# Editing a nanobody against a Chelativorans DUF982 protein

The target was a DUF982 domain-containing protein from unclassified Chelativorans, and the sequence may represent just one domain of it.

Target sequence: MYNPSAKTVLHSVFTGMQIGAWSEPVLIRIGGPGGATDNVDSALEAIQVLVHQWPVHGGALHAEALAICFDVVDGNPDIEAARAAFIAAAEEADILA

Starting nanobody: QVQLVESGGGLVQAGGSLRLSCAASGSFPAVSVIGWYRQAPGKERELVAAIHYTRNEIYADSVKGRFTISRDNAKNTVYLQMNSLKPEDTAVYYCNFANQLYGQYRPAPLIYWGKGTPVTVSS

Predicted structure:
């Protein structure tokens, strides 16, 4: 029996919880062409990226992604909507890998 | 319907301070995030600061320690206190707030934006 959630469940129990963890990582490339790829695995991680690592050319979709990711961190169960919003913002900012 | 109006912008010398206000009129929806963005000439809009209704304030690295976001006790106004201003802070400043999502419900618009208030910091 495949149990892909075992590591995620363990993290939640031990306060290393990855709040708003989504189904598939989002790959981004901070630092432009030739930069390293980073995985973003959750709404909480997405918020850190949106606030601290976002390129200077944000846009309207940045605010939407930030808001939806915060809403998920606060308990909204639609985690995949946050993932989709983060992807759209990353595309707008030209950092989606 | 919510309308957001920014005020408090203007011309200030480097090292000075300004306090921006963002007043909301109409019904105040269930709010997830209230934010300040800015757009400098020839650039795209960028995050300055945001305040989440259940969490602390967040700041762009370029303004941290100089800017403070806060809410009025009446809860219809958000402020951005800008201290130690630099010429690179010159921009039109926009407030926004975002509605909360409930499951698949998506309010329209998700984001309300103000009209902007210009800030010029001279050297």
């Amino acid at each position: 029996m495949y149990n892909p959630s075992a590591k995620t469940v363990l993290h939640s129990v031990f306060t290393g919880m990855q709040i708003g963890a989504w189904s598939e990582p989002v790959l981004i490339r901070i630092g432009g062409p030739g930069g390293a790829t980073d995985n973003v695995d959750s709404a909480l991680e997405a918020i850190q990226v949106l606030v601290h690592q976002w390129p200077v050319h944000g846009g309207a979709l940045h605010a939407e992604a930030l808001a939806i990711c915060f809403d998920v961190v606060d308990g909204n169960p639609d985690i995949e909507a946050a993932r989709a919003a983060f992807i759209a913002a990353a595309e707008e900012a030209d950092i989606l890998a | 319907q919510v309308q957001l109006v920014e005020s408090g912008g203007g011309l200030v010398q480097a090292g000075g301070s300004l306090r921006l206000s963002c007043a909301a009129s109409g019904s105040f929806p269930a709010v997830s995030v209230i934010g300040w963005y800015r757009q400098a000439p020839g650039k795209e809009r960028e995050l300055v600061a945001a305040i989440h209704y259940t969490r602390n304030e967040i700041y762009a690295d370029s303004v941290k320690g100089r800017f403070t976001i806060s809410r009025d006790n009446a809860k219809n106004t958000v402020y951005l206190q800008m201290n130690s201003l630099k010429p690179e802070d010159t921009a039109v400043y926009y407030c926004n707030f975002a509605n909360q999502l409930y499951g698949q419900y998506r309010p329209a618009p998700l984001i309300y934006w103000g009209k902007g208030t210009p800030v010029t910091v001279s050297s």

The site was mostly helical. One stretch of the target presented Val51 and His52, a loop supplied His57 and Gly58, and another helical stretch ran from His62 past Phe70 to Asp74.

All structures and outcomes here are predictions from a structural model, plausible but not verified by experiment. Nanobody residues are numbered sequentially along the chain, and target residues are labelled as such. Each step was made on, and compared with, the best design so far, called the template.

## Step 1: L101F and I111F

Two aliphatic CDR3 residues became phenylalanine. Leu101 had packed on target Ile68 and hydrogen-bonded through its backbone to target Asp71, while Ile111 lay against target Glu64. Predicted engagement of the target waned sharply. No reliable pose emerged; the rings may have been too bulky, but neither edit could be blamed alone.

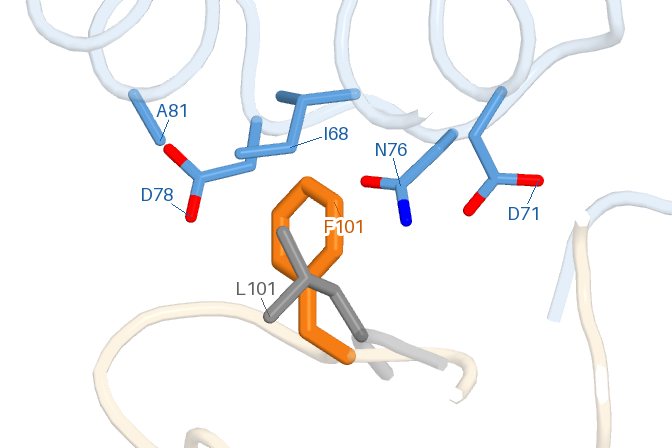
L101F near target Ile68 and Asp71, with the old side chain gray, the new one orange and target residues blue. These views use one predicted model apiece and draw its polar contacts as dashes; the discussion ignores those that don't recur across predictions.

## Step 2: I58W

Ile58 in CDR2, which rested on target Val51 and Phe70, became tryptophan. With this edit, contact with the target should weaken greatly. The model could not place the variant confidently, perhaps because the broad indole overfilled a hydrophobic space suited to isoleucine.

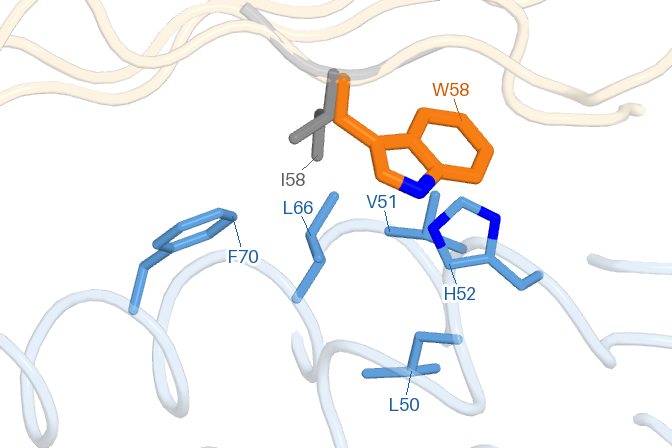
I58W laid onto the template's pose, near target Val51, Leu66 and Phe70.

## Step 3: H52S

Serine replaced CDR2 His52, which had packed on target Phe70 and Asp74 and hydrogen-bonded to the latter. The edit was predicted to be strongly affinity-enhancing, and the variant became the template.

Ser52 kept the Phe70 contact and the Asp74 bond, and the pose shifted. The backbone of Tyr53 now bonded to target Asp74, and framework Leu47 gained packing and a backbone bond with target His57. Tyr37, Glu44 and Leu101 lost links to target Ala63, His57 and Asp71, respectively. The smaller side chain probably let CDR2 settle closer.

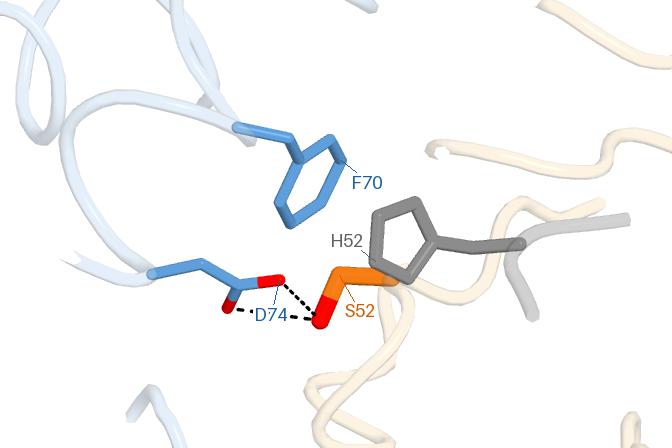
H52S beside target Phe70 and Asp74.

## Step 4: N56S

Asn56 in CDR2, a hydrogen-bond partner of target Asp74, was shortened to serine. Modelled engagement fell steeply. Ser56 only grazed target Phe70 and seemed too short to reach Asp74. Thr54 also lost its backbone bond to that aspartate, and Leu47 left target His57.

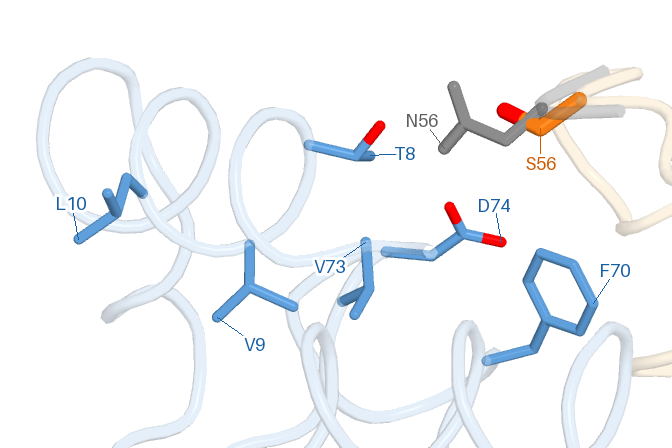
N56S near target Phe70, Val73 and Asp74.

## Step 5: S52F and I111D

Phenylalanine replaced Ser52, which touched target Phe70 and Asp74, and aspartate replaced Ile111, which packed on target Ala63 and Glu64. Together, these edits should make binding much weaker. No dependable pose was found. Phenylalanine cannot supply serine's hydrogen bond, and aspartate might repel Glu64, so either could have been responsible.

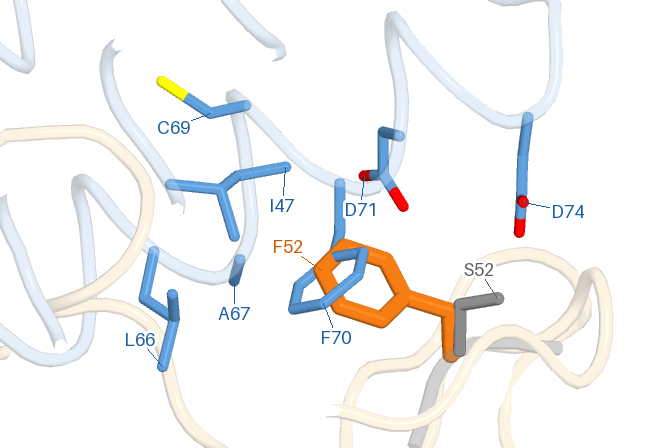
S52F laid onto the template's pose, near target Phe70, Asp71 and Asp74.

## Step 6: S52K

Lysine took the place of Ser52, the hydroxyl partner of target Asp74. The prediction classed this as strongly affinity-reducing, with no convincing pose. A positive charge looks attractive beside an aspartate, but the long side chain probably lacked room.

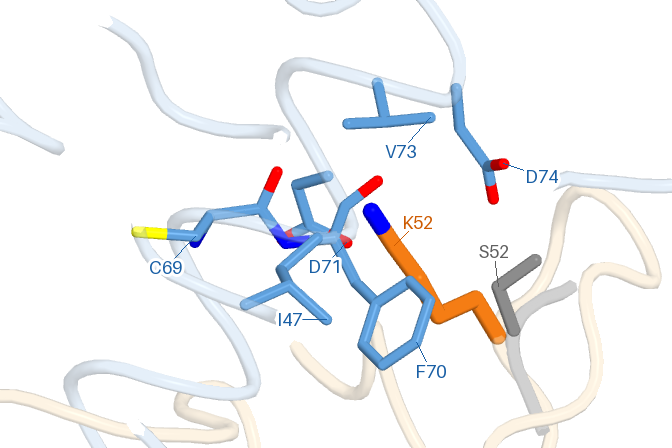
S52K laid onto the template's pose, near target Phe70, Val73 and Asp74.

## Step 7: S52R

Ser52, lying against target Phe70 and Asp74, was next changed to arginine. Computed engagement dropped markedly. Arg52 did pack on Phe70 and form a salt bridge with Asp74, but the Tyr53 backbone bond to Asp74 and the Leu47 contacts with target His57 disappeared. The salt bridge apparently came at the expense of the close fit.

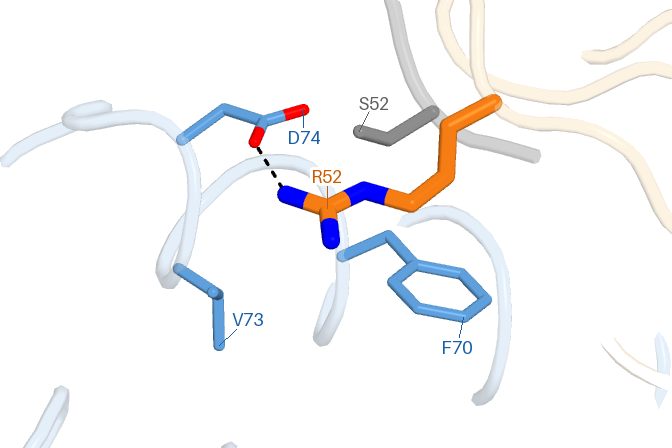
S52R beside target Phe70 and Asp74.

## Step 8: S52G and T54N

Both edits changed CDR2 residues that hydrogen-bonded to target Asp74: Ser52, and Thr54, which also packed on it and bonded through its backbone. The pair was expected to weaken contact severely. The complex had no confident arrangement. Losing the serine hydroxyl may have mattered, though the asparagine's effect could not be separated.

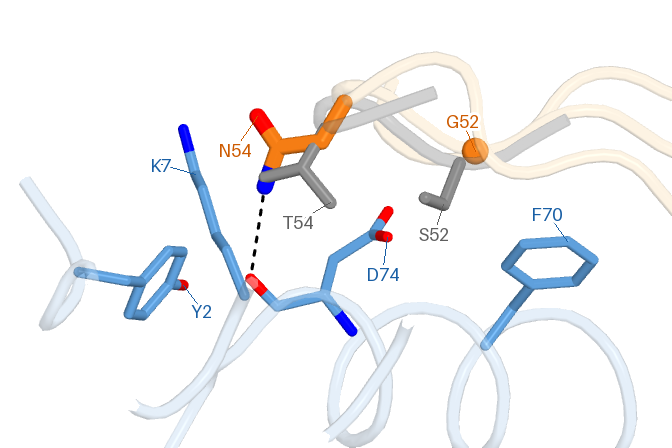
S52G and T54N near target Phe70 and Asp74.

## Step 9: A108V

Ala108 in CDR3, which only brushed target Glu64 and Ile68, became valine. The edit was predicted to be roughly affinity-neutral, and the template was kept. Val108 made no consistent target contact, suggesting a position at the margin of the interface.

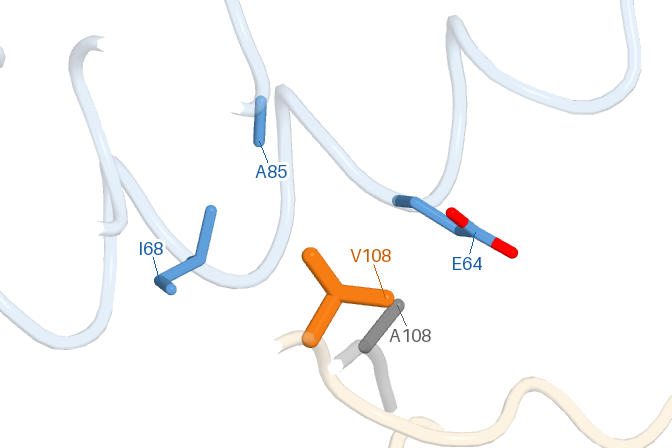
A108V near target Glu64 and Ile68.

## Step 10: I58Y

Tyrosine replaced Ile58, which in this template packed on target Ile47, Gln48, Val51 and Phe70. Predicted engagement waned. Tyr58 kept all but Gln48, and Ala50 reached target Phe70, but the Leu47 contacts with target His57 and the Thr54 backbone bond to target Asp74 were lost. As with tryptophan, a ring seemed to fit less well than a compact branched chain.

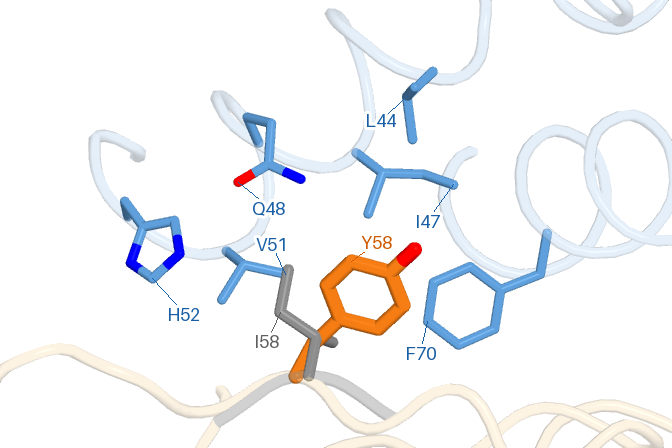
I58Y among target Ile47, Gln48, Val51 and Phe70.

## Step 11: N96D

Asn96, at the base of CDR3 and in marginal contact with target Ala63, became aspartate. With this edit, binding should be far weaker. No trustworthy pose remained. So faint a contact does not explain the result, although a charge in a sheltered position could be costly.

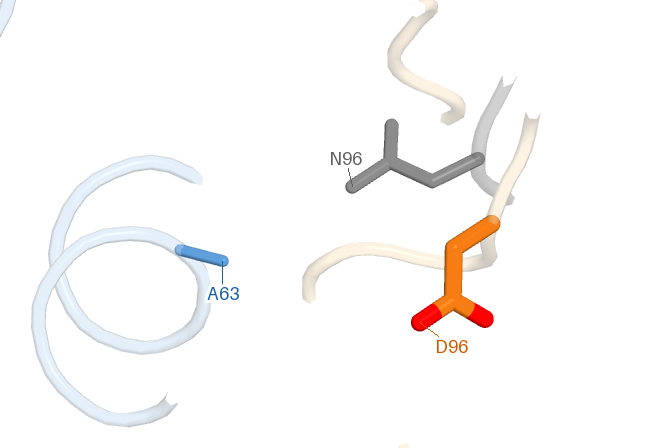
N96D near target Ala63.

## Step 12: V33W

Val33 in CDR1, seated on target Ala67 and Phe70, was enlarged to tryptophan. The model classed this as heavily affinity-reducing. Trp33 kept both contacts and reached target Leu66, yet Leu47 lost target His57 and Thr54 lost its backbone bond to target Asp74. The ring may have propped the surfaces apart.

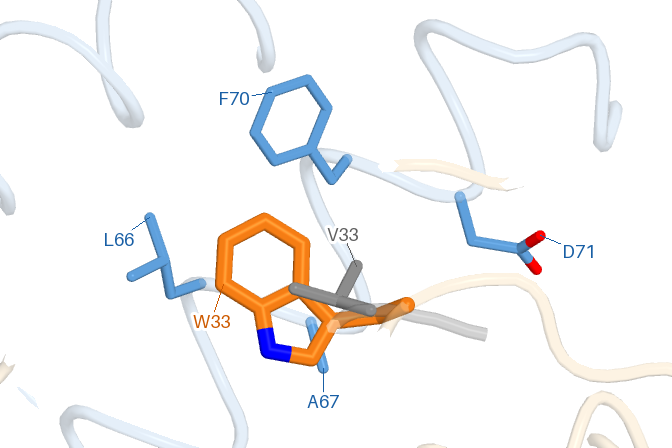
V33W against target Leu66, Ala67 and Phe70.

## Step 13: I58R

Arginine was substituted for Ile58, which lay on target Ile47, Gln48, Val51 and Phe70. Modelled engagement declined sharply, leaving no reliable pose. A long, charged side chain was probably a poor match for this mostly nonpolar patch.

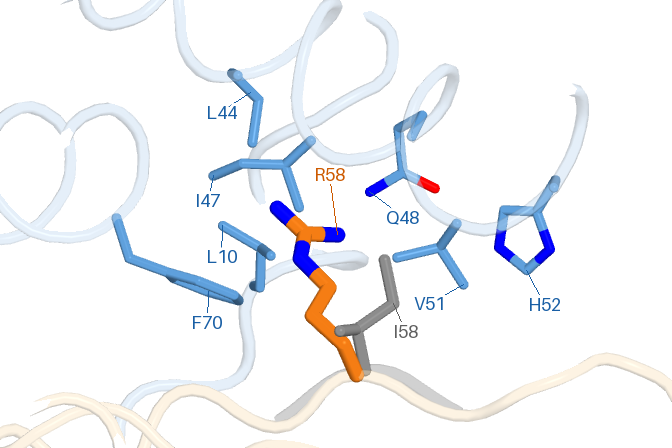
I58R laid onto the template's pose, near target Ile47, Val51 and Phe70.

## Step 14: V33A and T54K

Val33, on target Ala67 and Phe70, became alanine, and Thr54, packed and bonded against target Asp74, became lysine. With both applied, contact should strengthen, and the variant became the template.

Ala33 retained valine's partners, and Ala50 gained contact with target Phe70. Lys54 kept the packing and backbone bond with Asp74 and also bonded to that residue's backbone, without a salt bridge. Less bulk at 33 may have allowed closer seating, and lysine may have suited the acidic surroundings, but neither edit was tested alone.

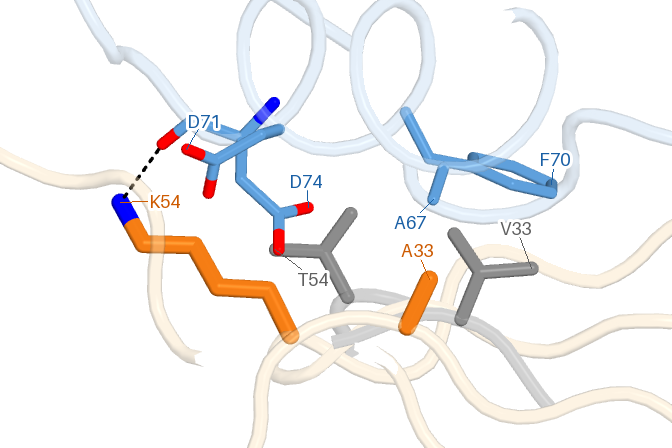
V33A and T54K with target Ala67, Phe70, Asp71 and Asp74.

## Step 15: S52E

Glutamate replaced Ser52, still touching target Phe70 and bonded to target Asp74. The computed verdict was strongly affinity-reducing. The variant found no confident pose, plausibly because it added both length and a negative charge beside the aspartate.

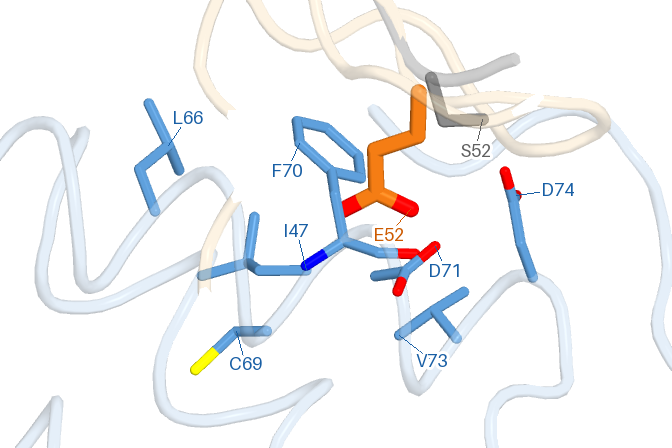
S52E laid onto the template's pose, near target Phe70, Asp71 and Asp74.

## Step 16: S52Y

Tyrosine was tried in place of Ser52, next to target Phe70 and Asp74. Predicted engagement fell a long way, and the variant could not be placed reliably. Tyrosine retains a hydroxyl, but carries it on a ring that was probably too large here.

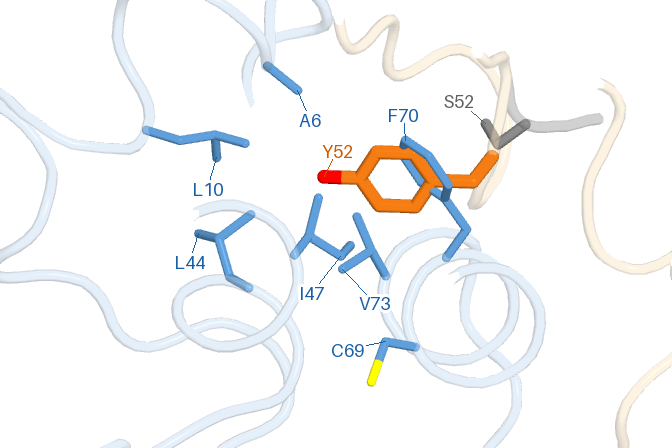
S52Y laid onto the template's pose, near target Ile47, Phe70 and Val73.

## Step 17: Y59W and I111R

Tyr59 in CDR2, which skimmed target Val51 and His52, became tryptophan, while Ile111, on target Glu64, became arginine. These edits should weaken contact considerably. No credible pose resulted, despite arginine's potential to pair with Glu64. Every replacement of Ile111 had come with a second edit, so its own role stayed uncertain.

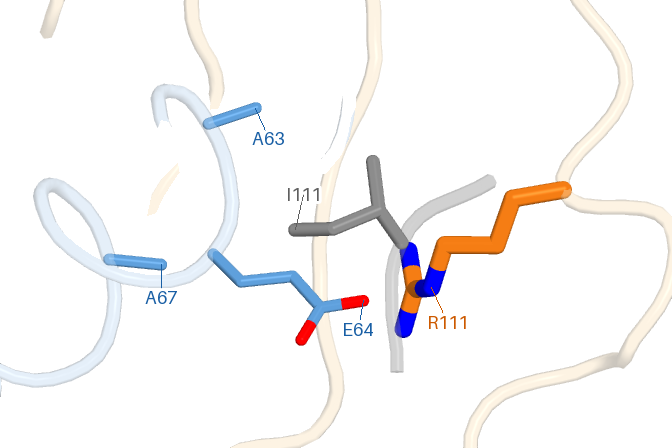
I111R laid onto the template's pose, near target Ala63, Glu64 and Ala67.

## Step 18: Y59H

Tyr59, lightly touching target Val51 and His52, was changed to histidine. This was predicted to be about affinity-neutral, so the template stood. His59 made the same faint contacts, and Ile58 gained packing on target His52. Position 59 seemed peripheral enough to accept a smaller ring.

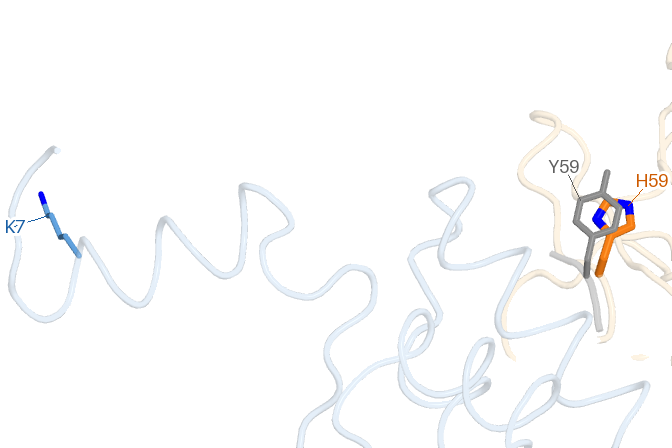
H59 from the Y59H edit, shown with target Lys7.

## Step 19: S32G

Ser32 in CDR1, which hydrogen-bonded to target Asp71, became glycine. Predicted engagement intensified, and the edit was kept. Gly32 lost the bond and scarcely met Asp71, so the contacts do not explain the gain. Glycine's backbone freedom may have eased the loop's fit.

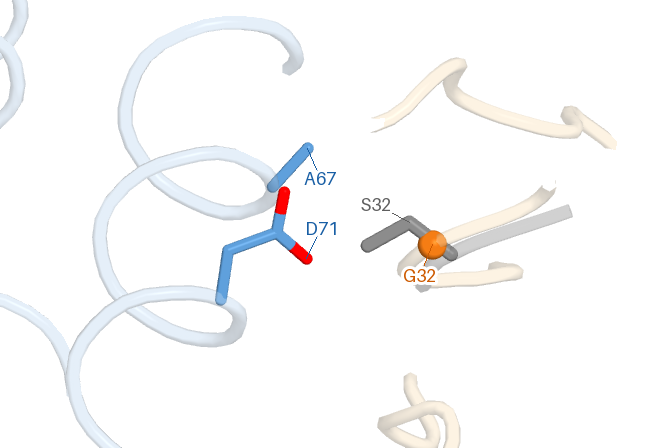
S32G near target Ala67 and Asp71.

## The final design

The best design carried S32G, V33A, H52S and T54K. It was predicted to bind far better than the start, with a confidently modelled interface.

Final sequence: QVQLVESGGGLVQAGGSLRLSCAASGSFPAVGAIGWYRQAPGKERELVAAISYKRNEIYADSVKGRFTISRDNAKNTVYLQMNSLKPEDTAVYYCNFANQLYGQYRPAPLIYWGKGTPVTVSS

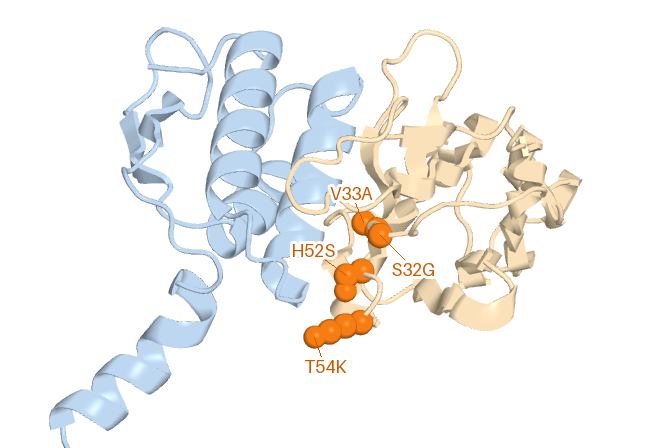
The final complex, with the target pale blue, the nanobody pale orange and the side chains changed by S32G, V33A, H52S and T54K as orange spheres.

## What this target wants from a binder

The predictions favor a CDR2 fitted closely around target Phe70 and Asp74. That means a small hydrogen-bonding serine at 52, asparagine's reach at 56, and backbone bonds to Asp74 from 53 and 54. Position 58 prefers compact, hydrophobic isoleucine against target Ile47, Val51 and Phe70. In CDR1 they favor glycine at 32 and a small residue at 33, though alanine there was supported only together with Lys54.

The rest of the modelled interface is worth preserving. Framework Tyr37, Leu47 and Trp113 met target His62, His57 and Ala63, respectively. In CDR3, Leu101, Leu110 and Ile111 covered target Ile68 and Glu64, and Arg106 formed a salt bridge with Glu64.

The predictions argue against long or aromatic side chains at 52, rings or arginine at 58, tryptophan at 33 and aspartate at 96. A new local contact is a poor bargain if CDR2 loses its backbone hold on target Asp74 and Leu47 slips from target His57.